# A helical minibinder against an Oscillospiraceae methyltransferase

The binder covers a surface where strands and loops meet on a methyltransferase from Oscillospiraceae, shown here as what may be one domain of the protein. The strands offer mostly hydrophobic side chains, while the neighbouring loops mix exposed backbone with serines and basic residues.

Target sequence: MHEESRDKIFVELFFPAGEKIYEARLPLDLRIHEITLLLSKLMEEIVPGSYKARGPAVLCDRKSGSIFSGVKTPRELGWKNGIQLLLL

Starting binder, with 68 residues and three helices: MSELADFPGLSPEERRELERILRIIRAELIEDYGEEQARRILRRLLAALRRYPRAFRIWFRAARRRYR

A model of the two together, with the target as the first chain:
């Protein structure tokens, strides 16, 4: 059995502070609130100082504007490779 | 709610539409997180969108399409 991605998914992420779209691989089986924390830490590495100035980050579907449920996983939400995300 | 939708450059129609969308989003957040946490998330969302106009344009275009 072949899966394009057994436990990870490719995403396109827009960080406003970074002012461009980044590609990342994210775990399909972590809850959204955990993924949002991971992304916040990545943002700090890309734009130093951004993490220390933030409160709780908000992860949105960039194509719909919807805020993802923090208790669900990408697999439960049906994410597909190339999903477009917005981290605010 | 009119205070929450106070973004520069919005027509009266766009402001009304934004207010409607934010009401829906607030209800969704309350279901997921409870009223107190939903309020914090919504405030954070709006603060970020006000700070970053490009992010607001991207987000609002998408939200208008979804919640029409």
């Amino acid at each position: 059995m072949h899966e394009e991605s057994r436990d990870k998914i490719f995403v396109e992420l827009f960080f406003p502070a970074g002012e461009k779209i980044y590609e990342a691989r994210l775990p399909l089986d972590l809850r959204i609130h955990e993924i949002t924390l991971l992304l916040s830490k990545l943002m700090e590495e890309i734009v130093p100082g951004s993490y220390k100035a933030r409160g709780p980050a908000v992860l949105c579907d960039r194509k719909s504007g919807s805020i993802f449920s923090g208790v669900k996983t990408p697999r439960e939400l049906g994410w597909k490779n190339g999903i477009q995300l917005l981290l605010l | 709610m009119s205070e929450l939708a106070d973004f520069p450059g919005l027509s009266p129609e766009e402001r009304r539409e934004l207010e409607r969308i934010l009401r829906i989003i607030r209800a969704e957040l309350i279901e997921d997180y409870g009223e107190e946490q939903a309020r914090r998330i919504l405030r954070r969302l709006l603060a970020a969108l006000r700070r970053y106009p490009r992010a607001f344009r991207i987000w609002f275009r998408a939200a208008r399409r979804r919640y029409r």

Binder helix 1 lies along the target's Ile67 to Gly70, helix 2 covers its Val58 and Leu88, and helix 3 runs from its Phe14 and Pro16 to the loop at Arg62 to Ser66. Each round makes one or two swaps in the parent sequence, the best binder so far. Every structure, gain, loss and tie described here is computed rather than measured.

## Helix 3 and the edges of the site

The first round swaps Arg66His, and the modelled interaction gets much stronger. The arginine, near the end of helix 3, lies against target Ser64 and Ser66 and hydrogen bonds to the latter. Histidine keeps only the Ser64 contact, so the contacts do not explain the gain, although shedding a positive charge near the target's Arg62 and Lys63 may help. His66 enters the parent sequence.

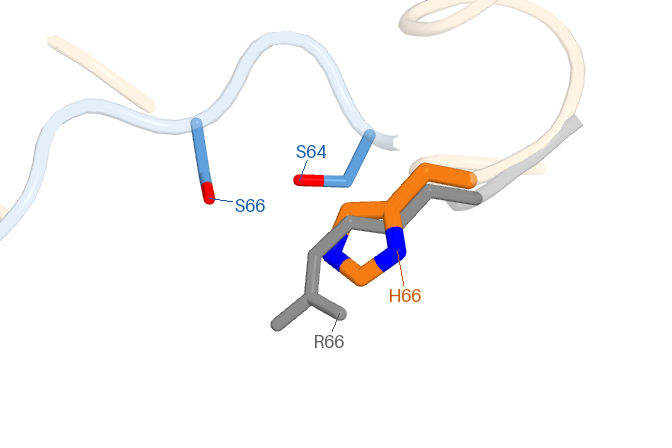
Arg66His beside target Ser64 and Ser66, with the old side chain in gray, the new one in orange and target residues in blue. Only one of the repeated predictions is pictured each time, with dashes for its possible hydrogen bonds; the text follows the consensus of the predictions, so the two can differ.

Asp32His with Ala62Asp is expected to hurt badly. In the parent, Asp32 grazes target Ser69 and Ala62 sits against target Lys63 and Ser64; after the swaps, the model cannot place the binder reliably. A carboxylate pressed against that loop could be costly to strip of water, but either swap may be responsible. Both are dropped.

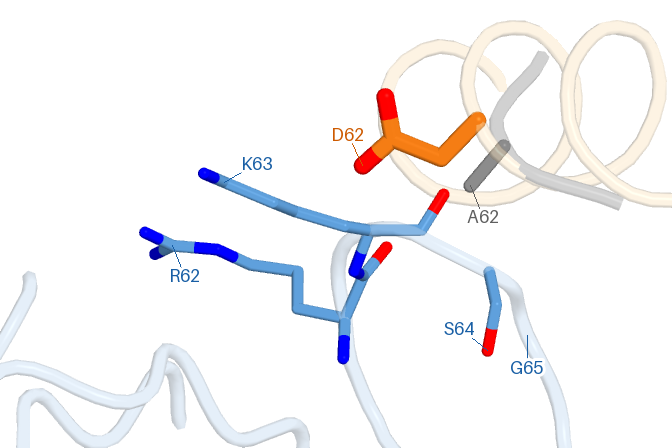
Ala62Asp with the target loop from Arg62 to Gly65.

With Tyr52Asn, the binder is far less likely to bind, by the model. The tyrosine, in the loop between helices 2 and 3, covers target Pro16 and Ala17. Asparagine reaches only the proline, and binder Ile41 also loses target Val58. A small amide is probably a poor substitute for an aromatic face on this nonpolar patch, and Tyr52 stays.

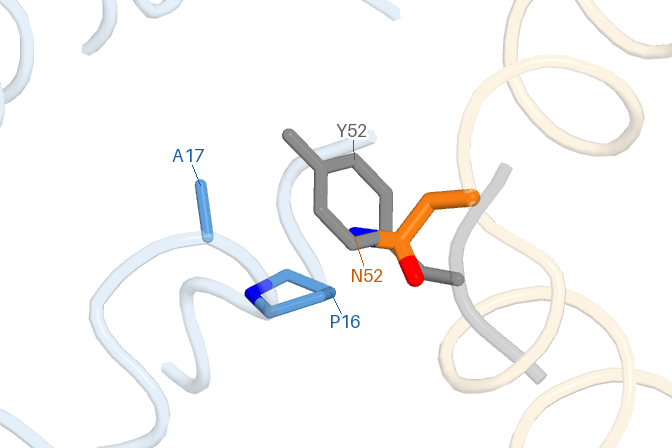
Tyr52Asn next to target Pro16 and Ala17.

The next round pairs Ala62Val with Arg65Tyr, and the modelled interaction gets much weaker. Valine keeps alanine's contacts with target Lys63 and Ser64, while tyrosine loses arginine's faint touch on Lys63. Binder Ile41 and Ile58 also part from target Val58 and Arg62, respectively. This round cannot apportion the blame, and neither swap is kept.

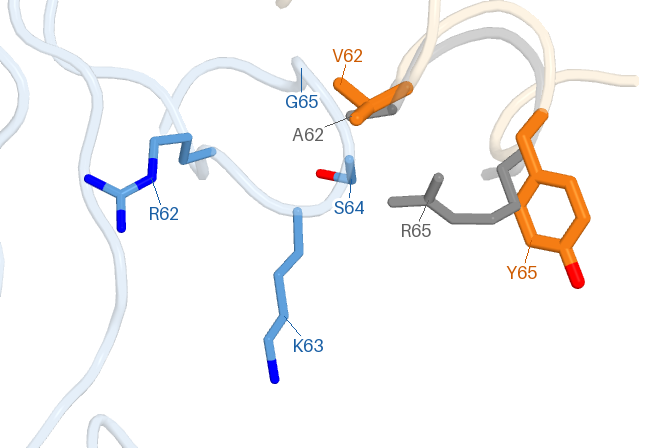
Ala62Val and Arg65Tyr by target residues Arg62 to Gly65.

## Helix 1 and the amino terminus

Tyr33Glu together with Ala47Ser is expected to help. Glutamate keeps tyrosine's hydrogen bond to the backbone of target Gly70 without lying against that residue, so the ring seems dispensable. Position 47, on helix 2, has no lasting target contact in either form. Elsewhere, binder Ile25 and Ile41 gain target Ile67, and binder Arg54 forms a salt bridge with target Glu19. The pair may let the helices settle better, and both swaps join the parent sequence.

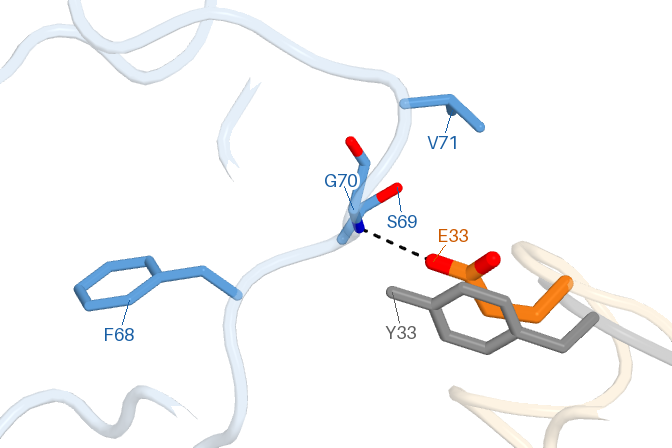
Tyr33Glu alongside target Phe68, Ser69, Gly70 and Val71.

Leu4Val and Ala5Glu leave the modelled interaction about the same. Both lie in the binder's amino-terminal loop and stay clear of the target before and after, which probably explains the indifference. The parent stands.

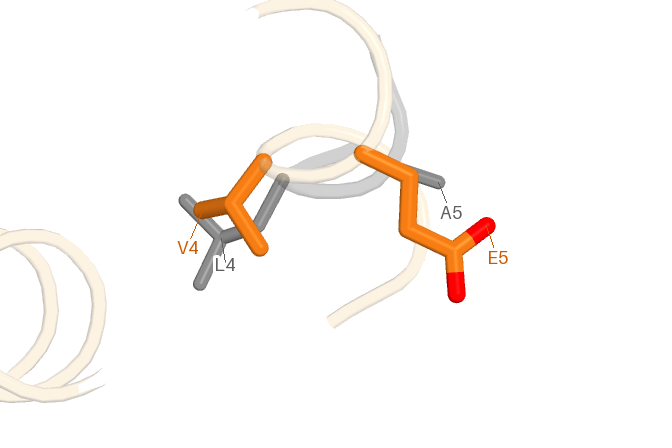
Leu4Val and Ala5Glu, with no target residue near enough to draw.

Leu4Val alone is expected neither to help nor to hurt, and is set aside. The position remains off the interface. The salt bridge from binder Arg54 to target Glu19 disappears without evident cost, suggesting that it contributes little.

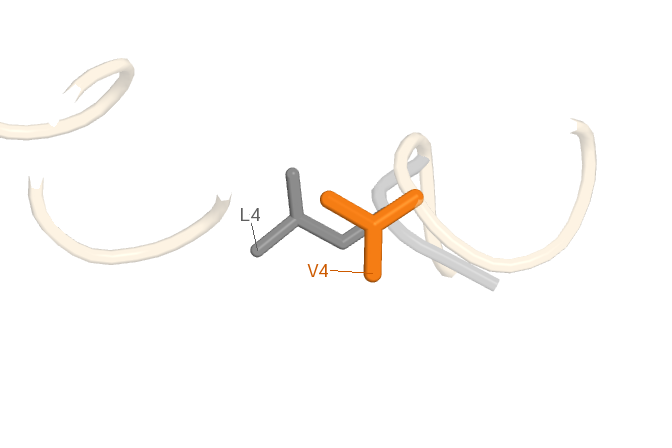
Leu4Val, too far from the target for any of its residues to appear.

Combining Ala5Glu with Arg15Lys makes the binder about as likely to bind as before, by the model. Lysine preserves the charge at position 15 in helix 1, and neither site holds a target contact with its old or new side chain. The parent is unchanged.

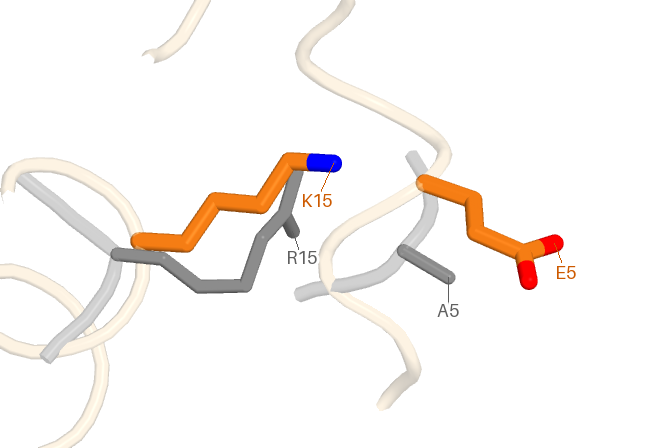
Ala5Glu and Arg15Lys, with no target residue in close range.

## The strand face and its flanking loops

Arg51Leu with Ala63Val has little effect on the modelled interaction. Leucine removes a positive charge from near target Arg54 but makes no contact of its own. Valine rests on target Gly65, where alanine only brushes Ser64 and Gly65. Meanwhile, binder Ile25 loses target Ile67 and binder Ala62 loses target Lys63. Small gains and losses may cancel, and the swaps are not retained.

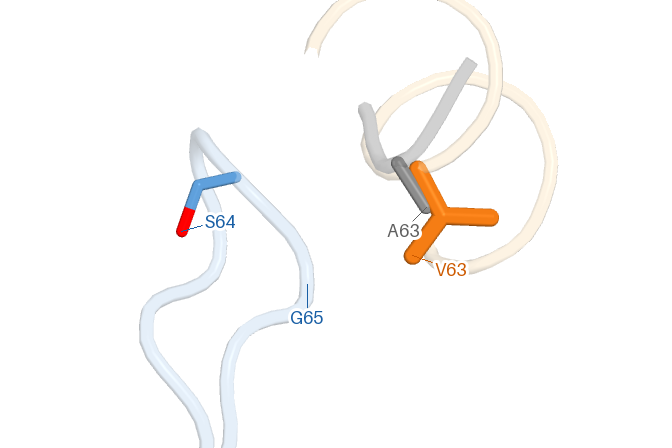
Ala63Val near target Ser64 and Gly65.

After Ala48Trp and Ala63Arg, the binder is much less likely to bind, by the model. The parent's Ala48 fits against target Leu88, and its Ala63 skims target Ser64 and Gly65; the variant has no trustworthy bound position. An indole may not fit where a methyl group does, or arginine may be unwelcome beside a basic loop. Both alanines remain.

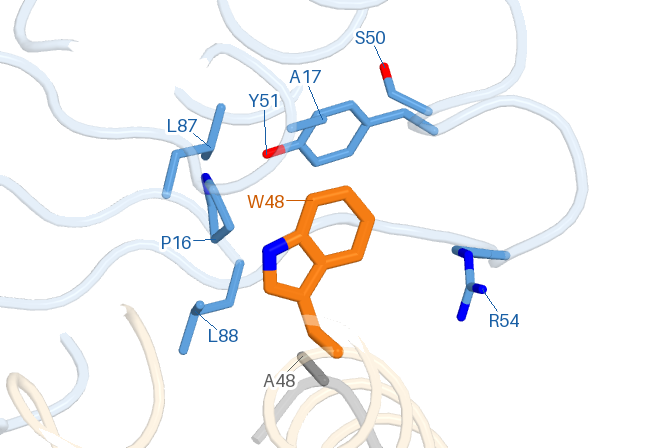
Ala48Trp amid target residues including Pro16, Ala17, Arg54 and Leu88.

Leu45Ile plus Ala55Ile is expected to make no real difference. Leu45 only lightly meets target Val58, Cys60, Ile67 and Leu88, whereas isoleucine sits firmly on all but the cysteine. Ile55 adds target Phe14 and Leu86 to alanine's Pro16 contact. Binder Asp32 gains a salt bridge to target Lys72, and Glu33 a hydrogen bond to target Ser69. However, binder Ile41 loses target Ile67, and Ile58 loses target Phe14 and Arg62. The added bulk seems to redistribute the packing, and the parent is retained.

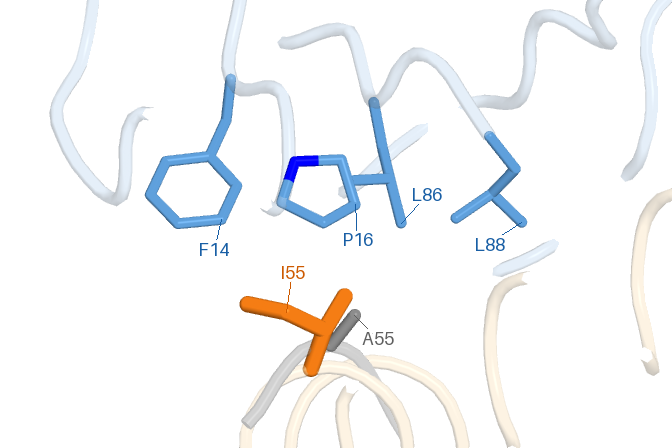
Ala55Ile facing target Phe14, Pro16, Leu86 and Leu88.

Under Arg44Gly and Leu45Tyr, the modelled interaction gets far weaker. The parent's Arg44 hydrogen bonds to the backbone of target Arg54 and lies across Pro56 and Val58, with binder Leu45 next door over the hydrophobic strands. The variant cannot be docked with any certainty. Glycine removes that side chain and tends to loosen helices, while tyrosine may crowd the interface. Both are discarded, their separate effects unknown.

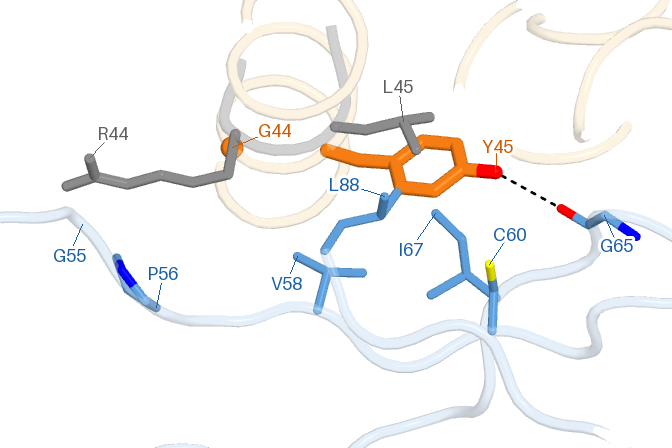
Arg44Gly and Leu45Tyr with target residues including Pro56, Val58, Ile67 and Leu88.

## Around the target's glycine and serine loop

Asp32Glu leaves the binder no more or less likely to bind, by the model. The longer acid merely grazes target Ser69, where aspartate rests against it, and binder Ile25 loses target Ile67. This edge position appears to accept either length, and Asp32 stays.

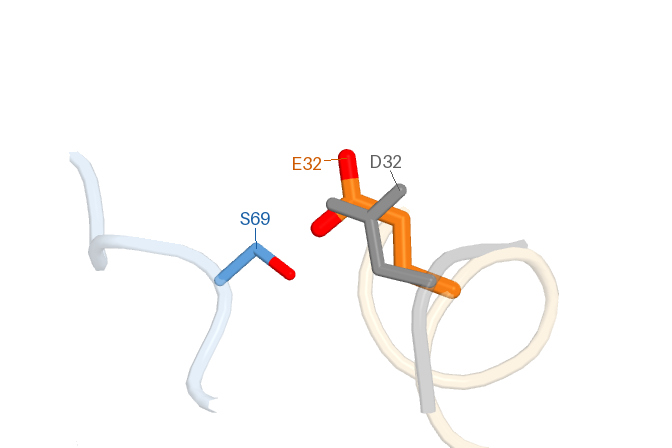
Asp32Glu beside target Ser69.

Glu33Tyr with Trp59Ile is expected to hurt greatly. The restored tyrosine keeps the hydrogen bond to target Gly70 and again lies against it. Isoleucine still touches target Gly65 and Leu86 but, lacking the indole NH, loses tryptophan's hydrogen bond to the Gly65 backbone. Binder Ile41 leaves target Val58 and Ile67, while Asp32 trades packing for a hydrogen bond at target Ser69 and Ala55 gains target Leu86. Since earlier parents accommodate Tyr33, losing tryptophan is the likelier main cause, though it is not tested alone. The pair is rejected.

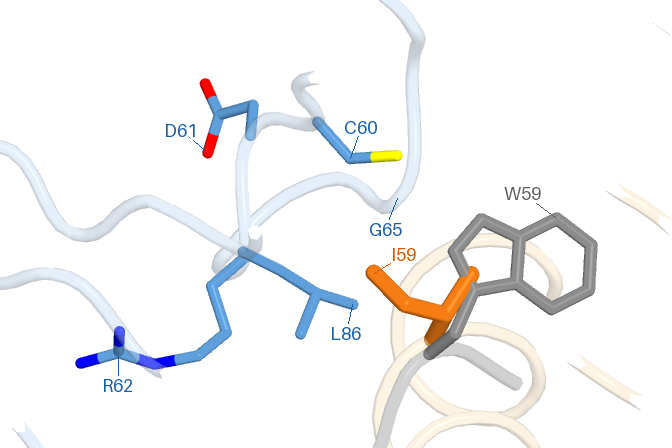
Trp59Ile with target Cys60, Asp61, Arg62, Gly65 and Leu86.

With Glu19Arg and Ile25Leu, the modelled interaction gets stronger. Binder position 19 has no persistent target contact with either charge, and leucine covers target Ile67 as isoleucine does. Binder Glu33 gains a hydrogen bond to target Ser69, while the salt bridge from binder Arg54 to target Glu19 goes. Leucine's greater helix propensity could contribute, but the contacts single out neither swap. Both pass into the parent sequence.

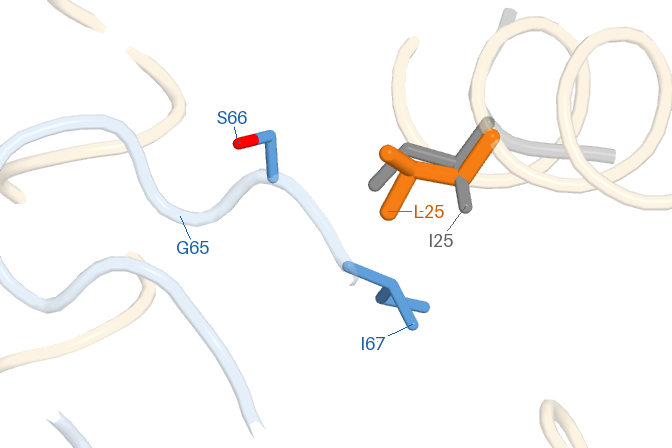
Ile25Leu near target Gly65, Ser66 and Ile67.

Ala62Val by itself leaves the modelled interaction essentially level and is not adopted. Valine preserves the contacts with target Lys63 and Ser64, though binder Ile58 again loses target Arg62. This tolerance points to Arg65Tyr, or the combination, as the source of the earlier loss, with the caveat that the parent has since changed.

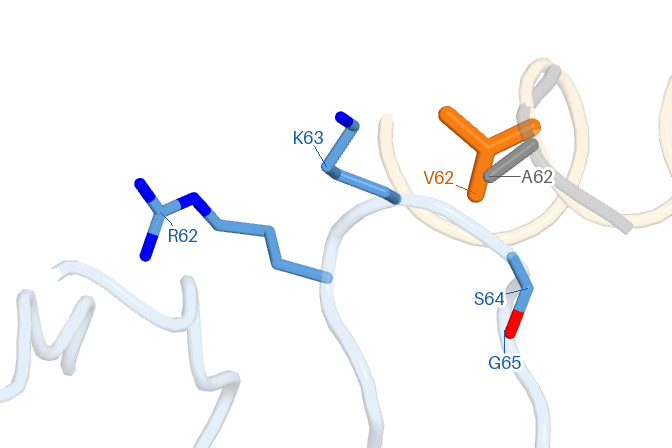
Ala62Val against the target stretch from Arg62 to Gly65.

Leu45Trp makes the binder less likely to bind, by the model. In this parent, leucine contacts target Leu88; tryptophan spreads over Val58, Cys60, Ile67, Leu86 and Leu88. Yet binder Ile41 loses target Ile67, and Arg44 loses both its backbone hydrogen bond and its packing at target Arg54. The large ring probably displaces its neighbours, so wider contact need not mean a better fit. Leu45 stays.

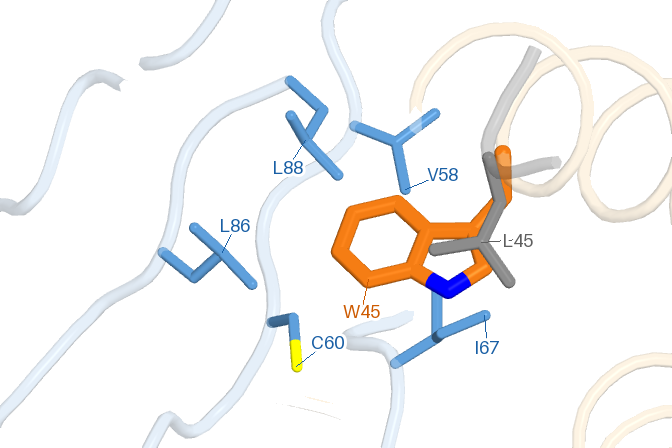
Leu45Trp over target Val58, Cys60, Ile67, Leu86 and Leu88.

## What the surface asks of a binder

The best design carries Glu19Arg, Ile25Leu, Tyr33Glu, Ala47Ser and Arg66His. It is much more likely to bind than the starting binder, by the model, and its interface is predicted with confidence.

Final sequence: MSELADFPGLSPEERRELRRILRILRAELIEDEGEEQARRILRRLLSALRRYPRAFRIWFRAARRHYR

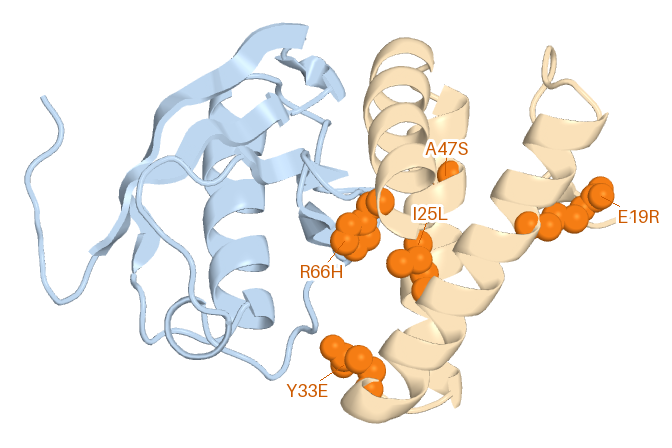
The final complex, with the target in pale blue, the binder in pale orange and side chains that differ from the start as orange spheres.

The predictions favor an aliphatic centre: binder Leu25, Leu29 and Ile41 on target Ile67, Ile41 also on Val58, and binder Leu45, Ala48 and Leu49 on target Leu88. Binder Ala55 and Ile58 extend this layer to target Pro16 and Phe14. Aromatic rings suit binder Tyr52, over target Pro16 and Ala17, and apparently Trp59, over target Gly65 and Leu86.

Around that centre, the favored design hydrogen bonds to exposed target backbone, through Glu33 to Gly70, Arg44 to Arg54 and Leu88, and Trp59 to Gly65. Histidine is preferred to arginine at binder position 66, and small uncharged residues suit positions 62 and 63.

The predictions argue against tryptophan at binder position 45 and asparagine at 52. On the less certain evidence of paired swaps, they also discourage bulk at 48, charge at 62 or 63, tyrosine at 45 or 65, and removal of Arg44 or Trp59.